Interviewer: What chemical problem does this site on MhpR, a DNA-binding transcriptional activator from Vibrio, pose for a 79-residue minibinder?

The target is: MRKNDQSISSYNLKPTRFTLDILELLVNQGIEGMNLKDIAEYFSLPRSTVHRYLTTLTESGWVESSGSVKAKIWKPSNHFIKLAFSYRNAVREQIETVKAEYKDLTGEDLQDV

The starting binder is: NEIIEYLEFVKELAEEVIELIDKGKIEDAAYDIDYIIQLYKKLEAEGKEEYEEEKKRLLKELGILIEKLIKALEAKASQ

The predicted pose of the binder on its target:
């Protein structure tokens, strides 16, 4: 039995990191999206590898694609966008709660920020 | 037509796996070869008769390319 078979460094987490990095890149690209060639060049990865990651992201509901095979564009999915807005709305609700508590305590409106 | 374009595209993806094998990135190449095999199986199962002769030819070419990739991976891994 080999003593170093249990090394944590043997875990391959590169696919996980790349899928997250691809999603972040697509979000930051704006509404135009990106084609496969440009994504692959950005990460210096083969198109085969990036296409595999994009397929995973698409099947998991995080990205979507449109266009013909030769002109395919990838962008964040509507599901992703709805989640981001839902979180922003939750933050806004918390701010309104704090404003209401301040007024109840002091009798004054909290200064606008 | 769309199937034919996609088959040609998948062949291009498969050819890029050669670079991973040549660089000795065995695990990465194995994952990509498995992915290409999954694409092949989906395309083979899409059994509509439009462009049937050209589709059969391209699928055969892709199958031969997949076999070459597996053999190249095994040879590299044995070094």
């Amino acid at each position: 039995m080999r003593k170093n078979d249990q090394s944590i460094s043997s875990y391959n987490l590169k696919p996980t990191r790349f899928t997250l990095d691809i999603l972040e890149l697509l979000v930051n690209q704006g509404i135009e999206g990106m084609n496969l060639k440009d994504i692959a060049e950005y990460f210096s990865l083969p198109r085969s590898t990036v296409h595999r990651y994009l397929t995973t992201l698409t099947e998991s509901g995080w990205v979507e694609s449109s266009g013909s095979v030769k002109a395919k564009i990838w962008k964040p999915s509507n599901h992703f966008i709805k989640l981001a807005f839902s979180y922003r709305n939750a933050v806004r609700e918390q701010i309104e709660t704090v404003k209401a508590e301040y007024k109840d305590l002091t009798g004054e409106d909290l200064q606008d920020v | 037509n769309e199937i034919i374009e996609y088959l040609e595209f998948v062949k291009e993806l498969a050819e890029e796996v050669i670079e991973l094998i040549d660089k000795g990135k065995i695990e990465d190449a194995a994952y990509d070869i498995d992915y290409i095999i999954q694409l092949y199986k989906k395309l083979e199962a899409e059994g509509k008769e439009e462009y049937e002769e050209e589709k059969k030819r391209l699928l055969k070419e892709l199958g031969i390319l997949i076999e070459k990739l597996i053999k190249a991976l095994e040879a590299k891994a044995s070094q």

Designer: It must match a largely helical surface that mixes positive charges and hydroxyl groups with a few hydrophobic side chains. However plausible, all the structures and binding effects here are computed rather than measured.

Interviewer: In the first trial, would the binder bind better or worse after changing glutamate 16 to aspartate?

Designer: Better, by prediction. On the first helix, either residue packs against target Arg47, forms a salt bridge with it and hydrogen-bonds to its backbone. The contacts don't explain the gain, though a shorter side chain may lose less freedom on binding. This becomes the reference, the best design so far, on which the next trial builds.

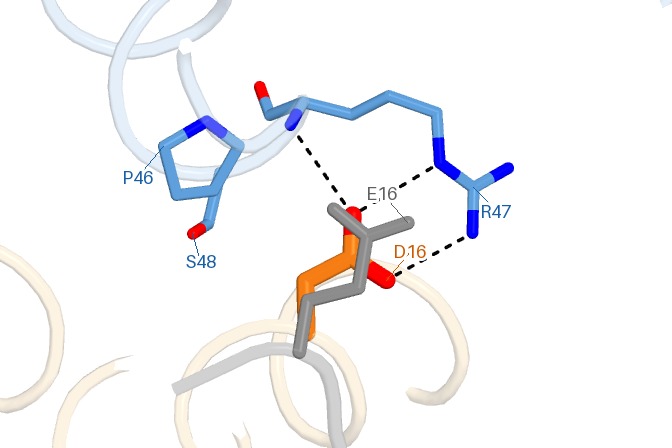
Glutamate 16 to aspartate, with the old side chain gray, the new one orange, and target Pro46, Arg47 and Ser48 blue. Throughout, dashed lines are the polar contacts of just the one model drawn; the text goes by what most predictions agree on, which may be fewer bonds.

Interviewer: Is glutamate 5 to aspartate worth pursuing?

Designer: Not on this reference, where predicted binding is far worse. Glu5, on the first helix, rests against target loop residue Val69. The variant has no reliable pose, so the cause is unclear.

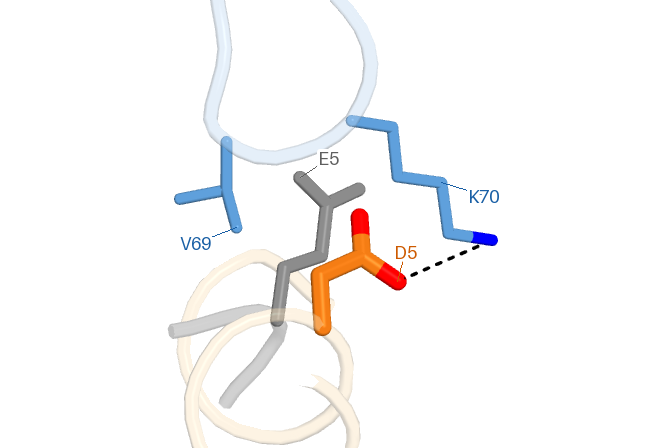
Glutamate 5 to aspartate, beside target Val69 and Lys70.

Interviewer: Does glutamate 74 to lysine weaken the binder's hold?

Designer: No, the modelled hold becomes firmer. Neither residue at this third-helix position steadily touches the target, so contacts don't explain why reversing the charge helps. Lys74 joins Asp16 in the reference.

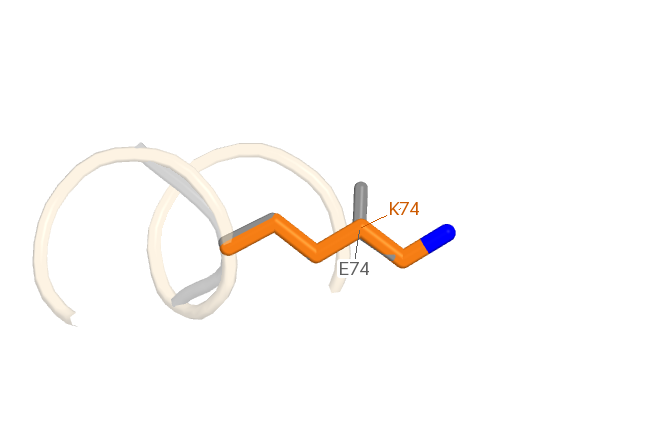
Glutamate 74 to lysine, with no target residue close enough to draw.

Interviewer: Explain what lysine 71 to glutamate does.

Designer: It leaves predicted binding about the same. This opposite charge reversal is also on the third helix, with no lasting target contact before or after. Lys71 stays.

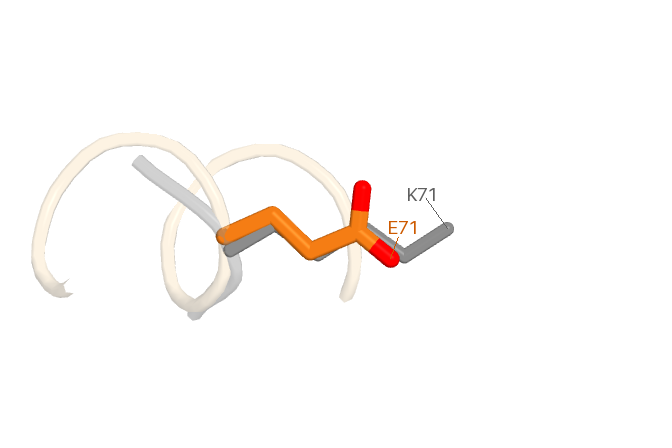
Lysine 71 to glutamate, with no target residue near enough to show.

Interviewer: With Lys74 in place, is binding better or worse after glutamate 5 to aspartate?

Designer: Far worse again, the prediction says. Glu5 leans on target Val69, while the aspartate variant cannot be placed with confidence. Lys74 does not rescue it.

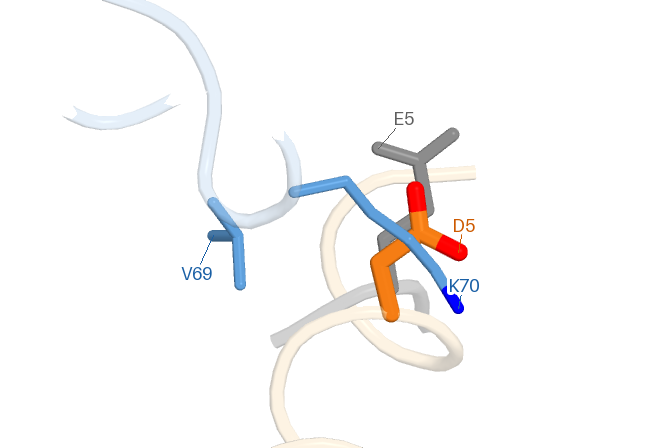
Glutamate 5 to aspartate, near target Val69 and Lys70.

Interviewer: Is leucine 13 to phenylalanine worth pursuing?

Designer: Not for binding, which is expected to be similar. Leu13, on the first helix, lies against target Arg47, Ser48 and His51. The ring keeps these and reaches target Leu36. Binder Tyr6 also gains target His51, and binder Asp16 gains target Pro46 and the Ser48 backbone. More contacts need not mean a better design, and Leu13 stays.

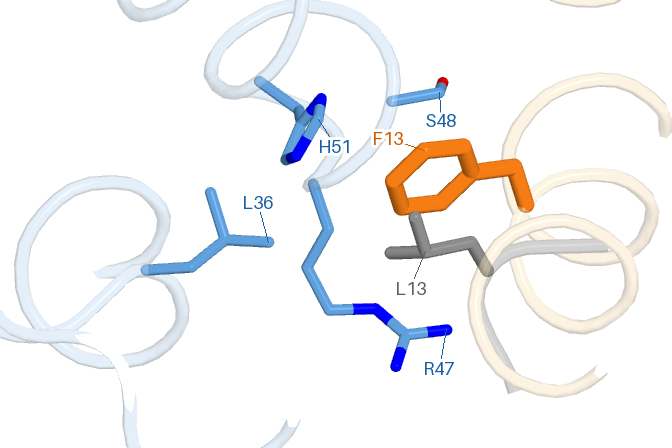
Leucine 13 to phenylalanine, among target Leu36, Arg47, Ser48 and His51.

Interviewer: Does leucine 13 to glutamine loosen the hold?

Designer: Yes, the predicted hold is greatly reduced, with no dependable pose. Since leucine and phenylalanine both fit against target Arg47, Ser48 and His51, I infer that this spot prefers nonpolar bulk to an amide.

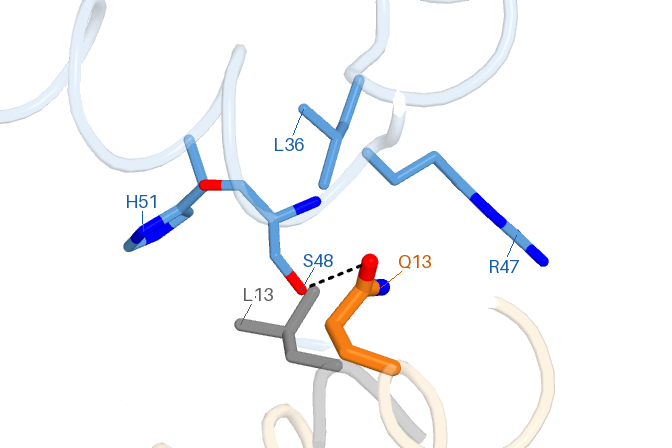
Leucine 13 to glutamine, among target Leu36, Arg47, Ser48 and His51.

Interviewer: What does phenylalanine 9 to leucine do?

Designer: It greatly impairs computed binding. Phe9, on the first helix, spans target Leu36, His51 and Val69, and leucine no longer reaches Leu36. Binder Tyr6 also loses target Val69, although binder Glu5 and Asp16 gain target Lys70 and Pro46, respectively. In this background, the lost packing seems to outweigh those gains.

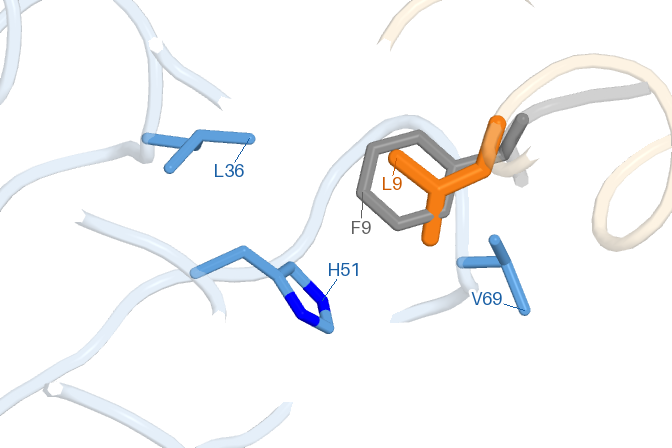
Phenylalanine 9 to leucine, facing target Leu36, His51 and Val69.

Interviewer: Is binding better or worse with phenylalanine 9 to leucine, leucine 20 to isoleucine and aspartate 28 to glutamate together?

Designer: Far worse, as modelled, with no trustworthy pose. Besides Phe9's packing, the reference has Leu20 against target Pro46 and second-helix Asp28 paired with target Lys14. Leu9 alone is already harmful here, so the other mutations cannot be judged.

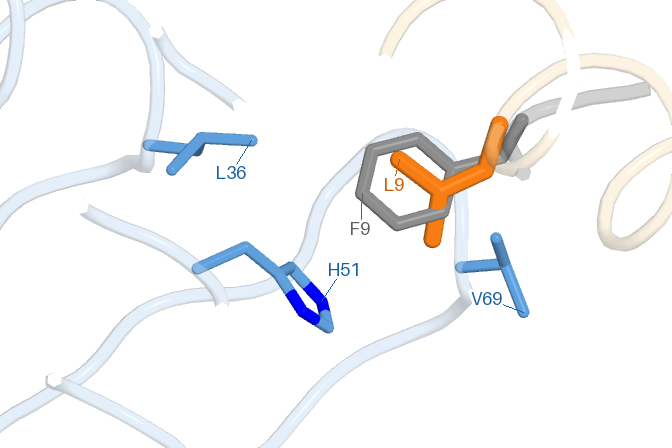
Phenylalanine 9 to leucine, with target Leu36, His51 and Val69.

Interviewer: Is it worth combining glutamate 12 to tyrosine, aspartate 28 to tryptophan and tyrosine 31 to glutamine?

Designer: No, predicted binding is far worse, and the pose is uncertain. Binder Glu12 and Asp28 form salt bridges with target Arg47 and Lys14, respectively, while binder Tyr31 rests on target Arg52. Losing those acids could be costly, but this trial doesn't separate the effects.

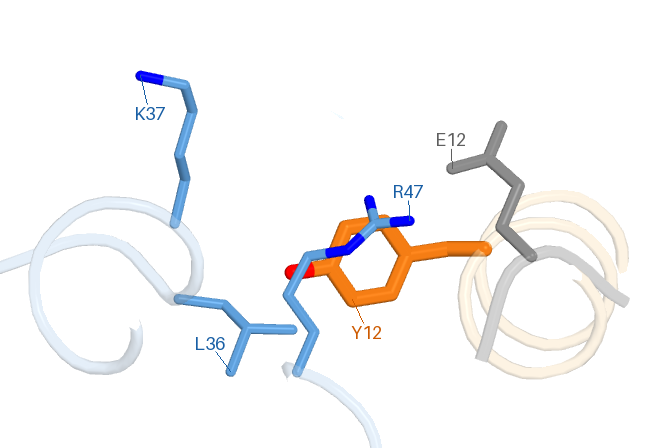
Glutamate 12 to tyrosine, laid onto the earlier design's pose, near target Leu36, Lys37 and Arg47.

Interviewer: Does valine 17 to glutamate reduce the hold?

Designer: Yes, the computed hold falls sharply. Val17, on the first helix, only grazes target Ser48. Glutamate packs against that serine and hydrogen-bonds to it, but binder Tyr6 loses target Val69, and binder Asp28 loses its bridge to target Lys14. Accommodating the longer, charged side chain may shift the binder.

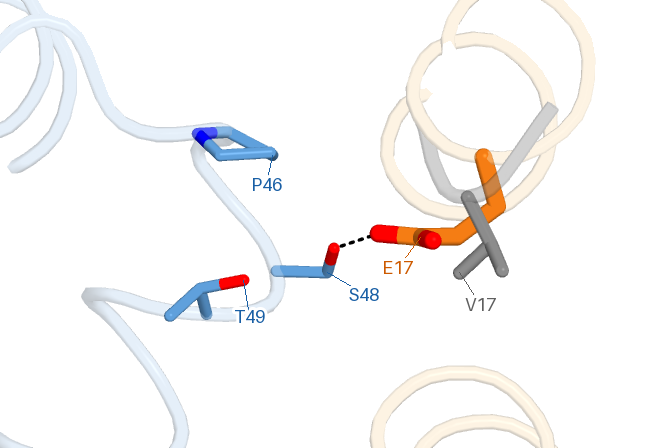
Valine 17 to glutamate, beside target Pro46, Ser48 and Thr49.

Interviewer: Explain the effect of phenylalanine 9 to methionine.

Designer: It severely impairs predicted binding, leaving no convincing pose. Like leucine, flexible methionine may be unable by itself to replace the ring's packing across target Leu36, His51 and Val69.

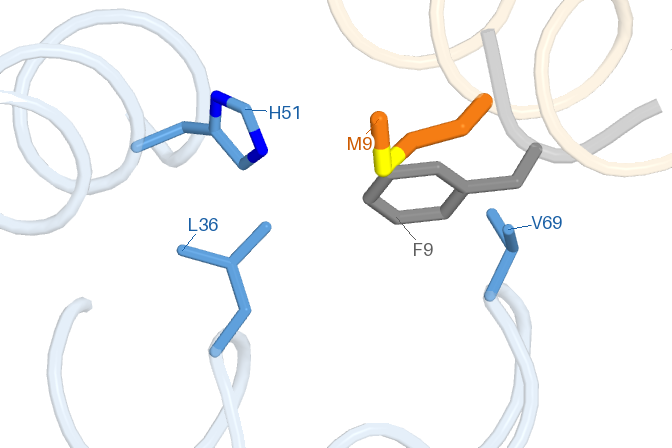
Phenylalanine 9 to methionine, facing target Leu36, His51 and Val69.

Interviewer: Would the binder bind better or worse after tyrosine 31 to glutamine alone?

Designer: Neither, it is expected to be similar. This second-helix position trades packing against target Arg52 for a hydrogen bond to it, apparently an even exchange. That points toward positions 12 and 28 in the earlier triple mutation. Tyr31 stays.

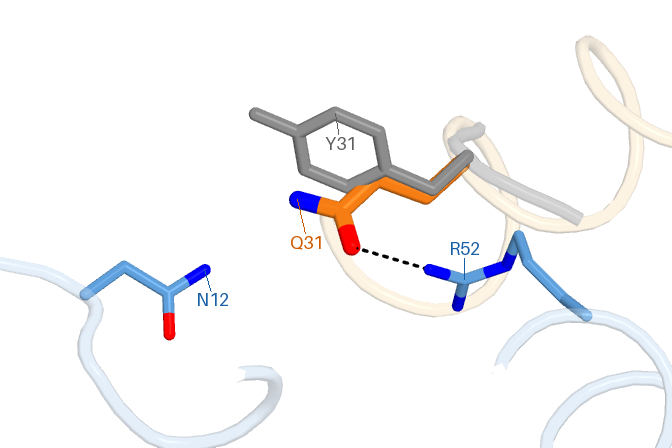
Tyrosine 31 to glutamine, near target Asn12 and Arg52.

Interviewer: Is tyrosine 35 to phenylalanine worth pursuing?

Designer: No, modelled binding is far worse, without a reliable pose. Tyr35, on the second helix, lies against target His51, Arg52 and Thr55 and hydrogen-bonds to His51 and Thr55. Phenylalanine lacks only the hydroxyl, suggesting that those bonds matter.

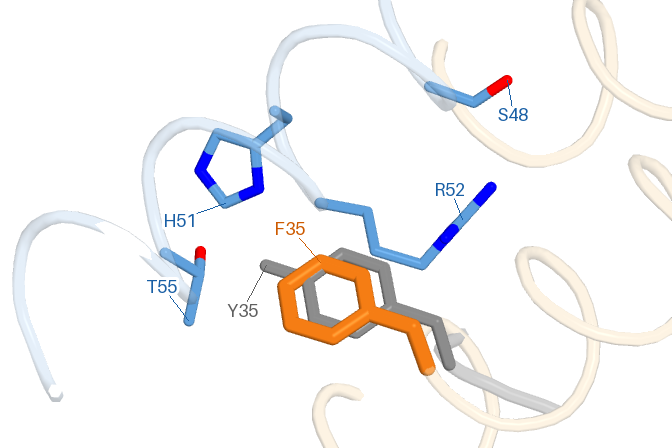
Tyrosine 35 to phenylalanine, among target Ser48, His51, Arg52 and Thr55.

Interviewer: Do leucine 13 to aspartate, leucine 20 to phenylalanine and glutamate 27 to lysine together weaken the hold?

Designer: Yes, drastically in the prediction, and no clear pose emerges. In the reference, Leu13 meets target Arg47, Ser48 and His51, Leu20 meets target Pro46, and second-helix Glu27 brushes target Asn12. Harm from a charge at 13 would fit the glutamine result, but no mutation is isolated.

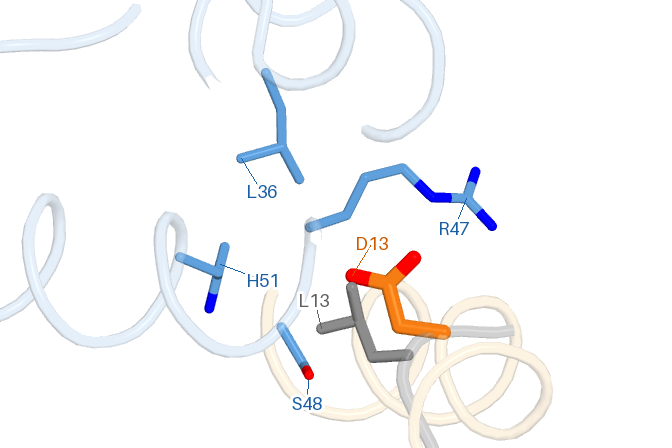
Leucine 13 to aspartate, among target Leu36, Arg47, Ser48 and His51.

Interviewer: Explain what glutamate 5 to aspartate, phenylalanine 9 to leucine and glycine 47 to valine do together.

Designer: They enhance predicted binding, and all three enter the reference. Asp5 keeps target Val69 and adds packing and a salt bridge with target Lys70. Leu9 gives up target Leu36 and His51, retaining Val69. Binder Glu2 now touches target Ser68 and hydrogen-bonds to the Val69 backbone. Binder position 47, on the second helix, makes no steady target contact either way.

Asp5 and Leu9 are each very damaging alone, so the effects depend on context. A closer grip on the target loop may offset the missing ring, but no single mutation can take the credit.

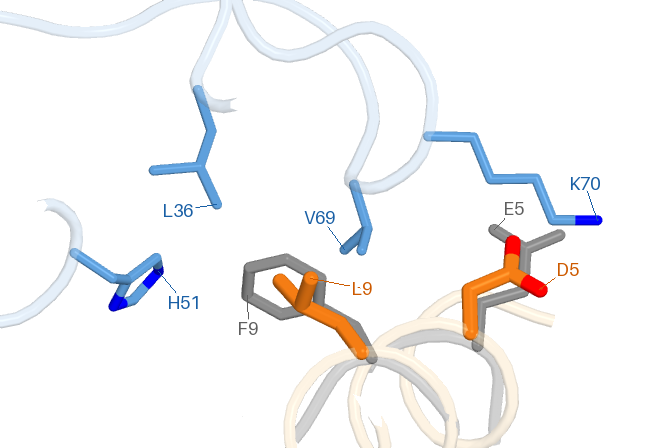
Phenylalanine 9 to leucine and glutamate 5 to aspartate, with target Leu36, His51, Val69 and Lys70.

Interviewer: Is binding better or worse after aspartate 16 to glutamine?

Designer: Far worse, by prediction, with no dependable pose. Glutamine can hydrogen-bond but cannot replace the salt bridge to target Arg47. Both aspartate and glutamate make that bridge, so the charge probably matters. Asp16 stays.

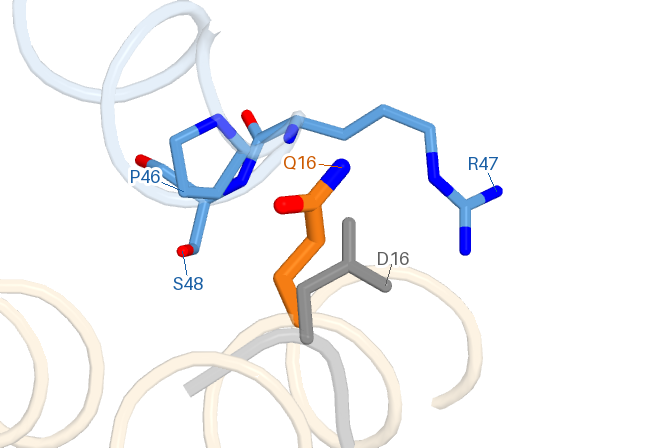
Aspartate 16 to glutamine, laid onto the earlier design's pose, beside target Pro46, Arg47 and Ser48.

Interviewer: Which design is best overall?

Designer: The one carrying Asp5, Leu9, Asp16, Val47 and Lys74. It is predicted to bind far better than the start, with a confidently modelled interface.

Its sequence is: NEIIDYLELVKELAEDVIELIDKGKIEDAAYDIDYIIQLYKKLEAEVKEEYEEEKKRLLKELGILIEKLIKALKAKASQ

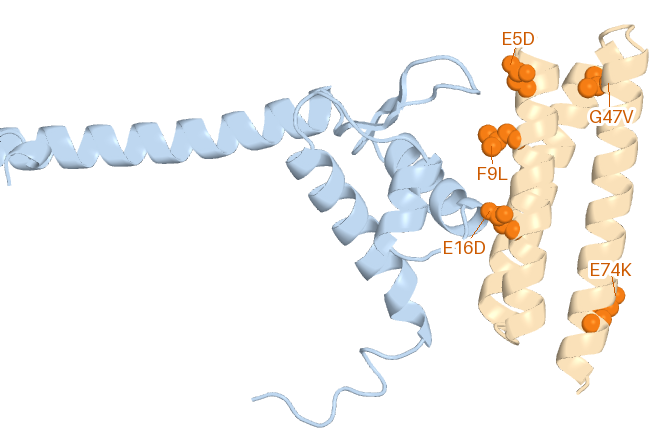
The final complex, with the target pale blue, the binder pale orange and side chains that differ from the start as orange spheres.

Interviewer: What does this target want from a binder?

Designer: The predictions favor acids facing its positive charges, most clearly at binder position 16, where aspartate does best against target Arg47. Binder Glu12, Asp28 and Asp32 pair with target Arg47, Lys14 and Arg52, respectively, and Asp32 also hydrogen-bonds to target Ser48 and Thr49, though none of these three is tested alone.

They also favor leucine or phenylalanine at binder position 13, and tyrosine at 35 for its hydrogen bonds to target His51 and Thr55. Position 31 accepts tyrosine or glutamine. Near the target loop, Asp5 and Leu9 are favored as a set with Val47, while in single mutations Glu5 and Phe9 do far better.

They disfavor a polar residue at 13, a neutral amide at 16, glutamate at 17 and removing the hydroxyl at 35.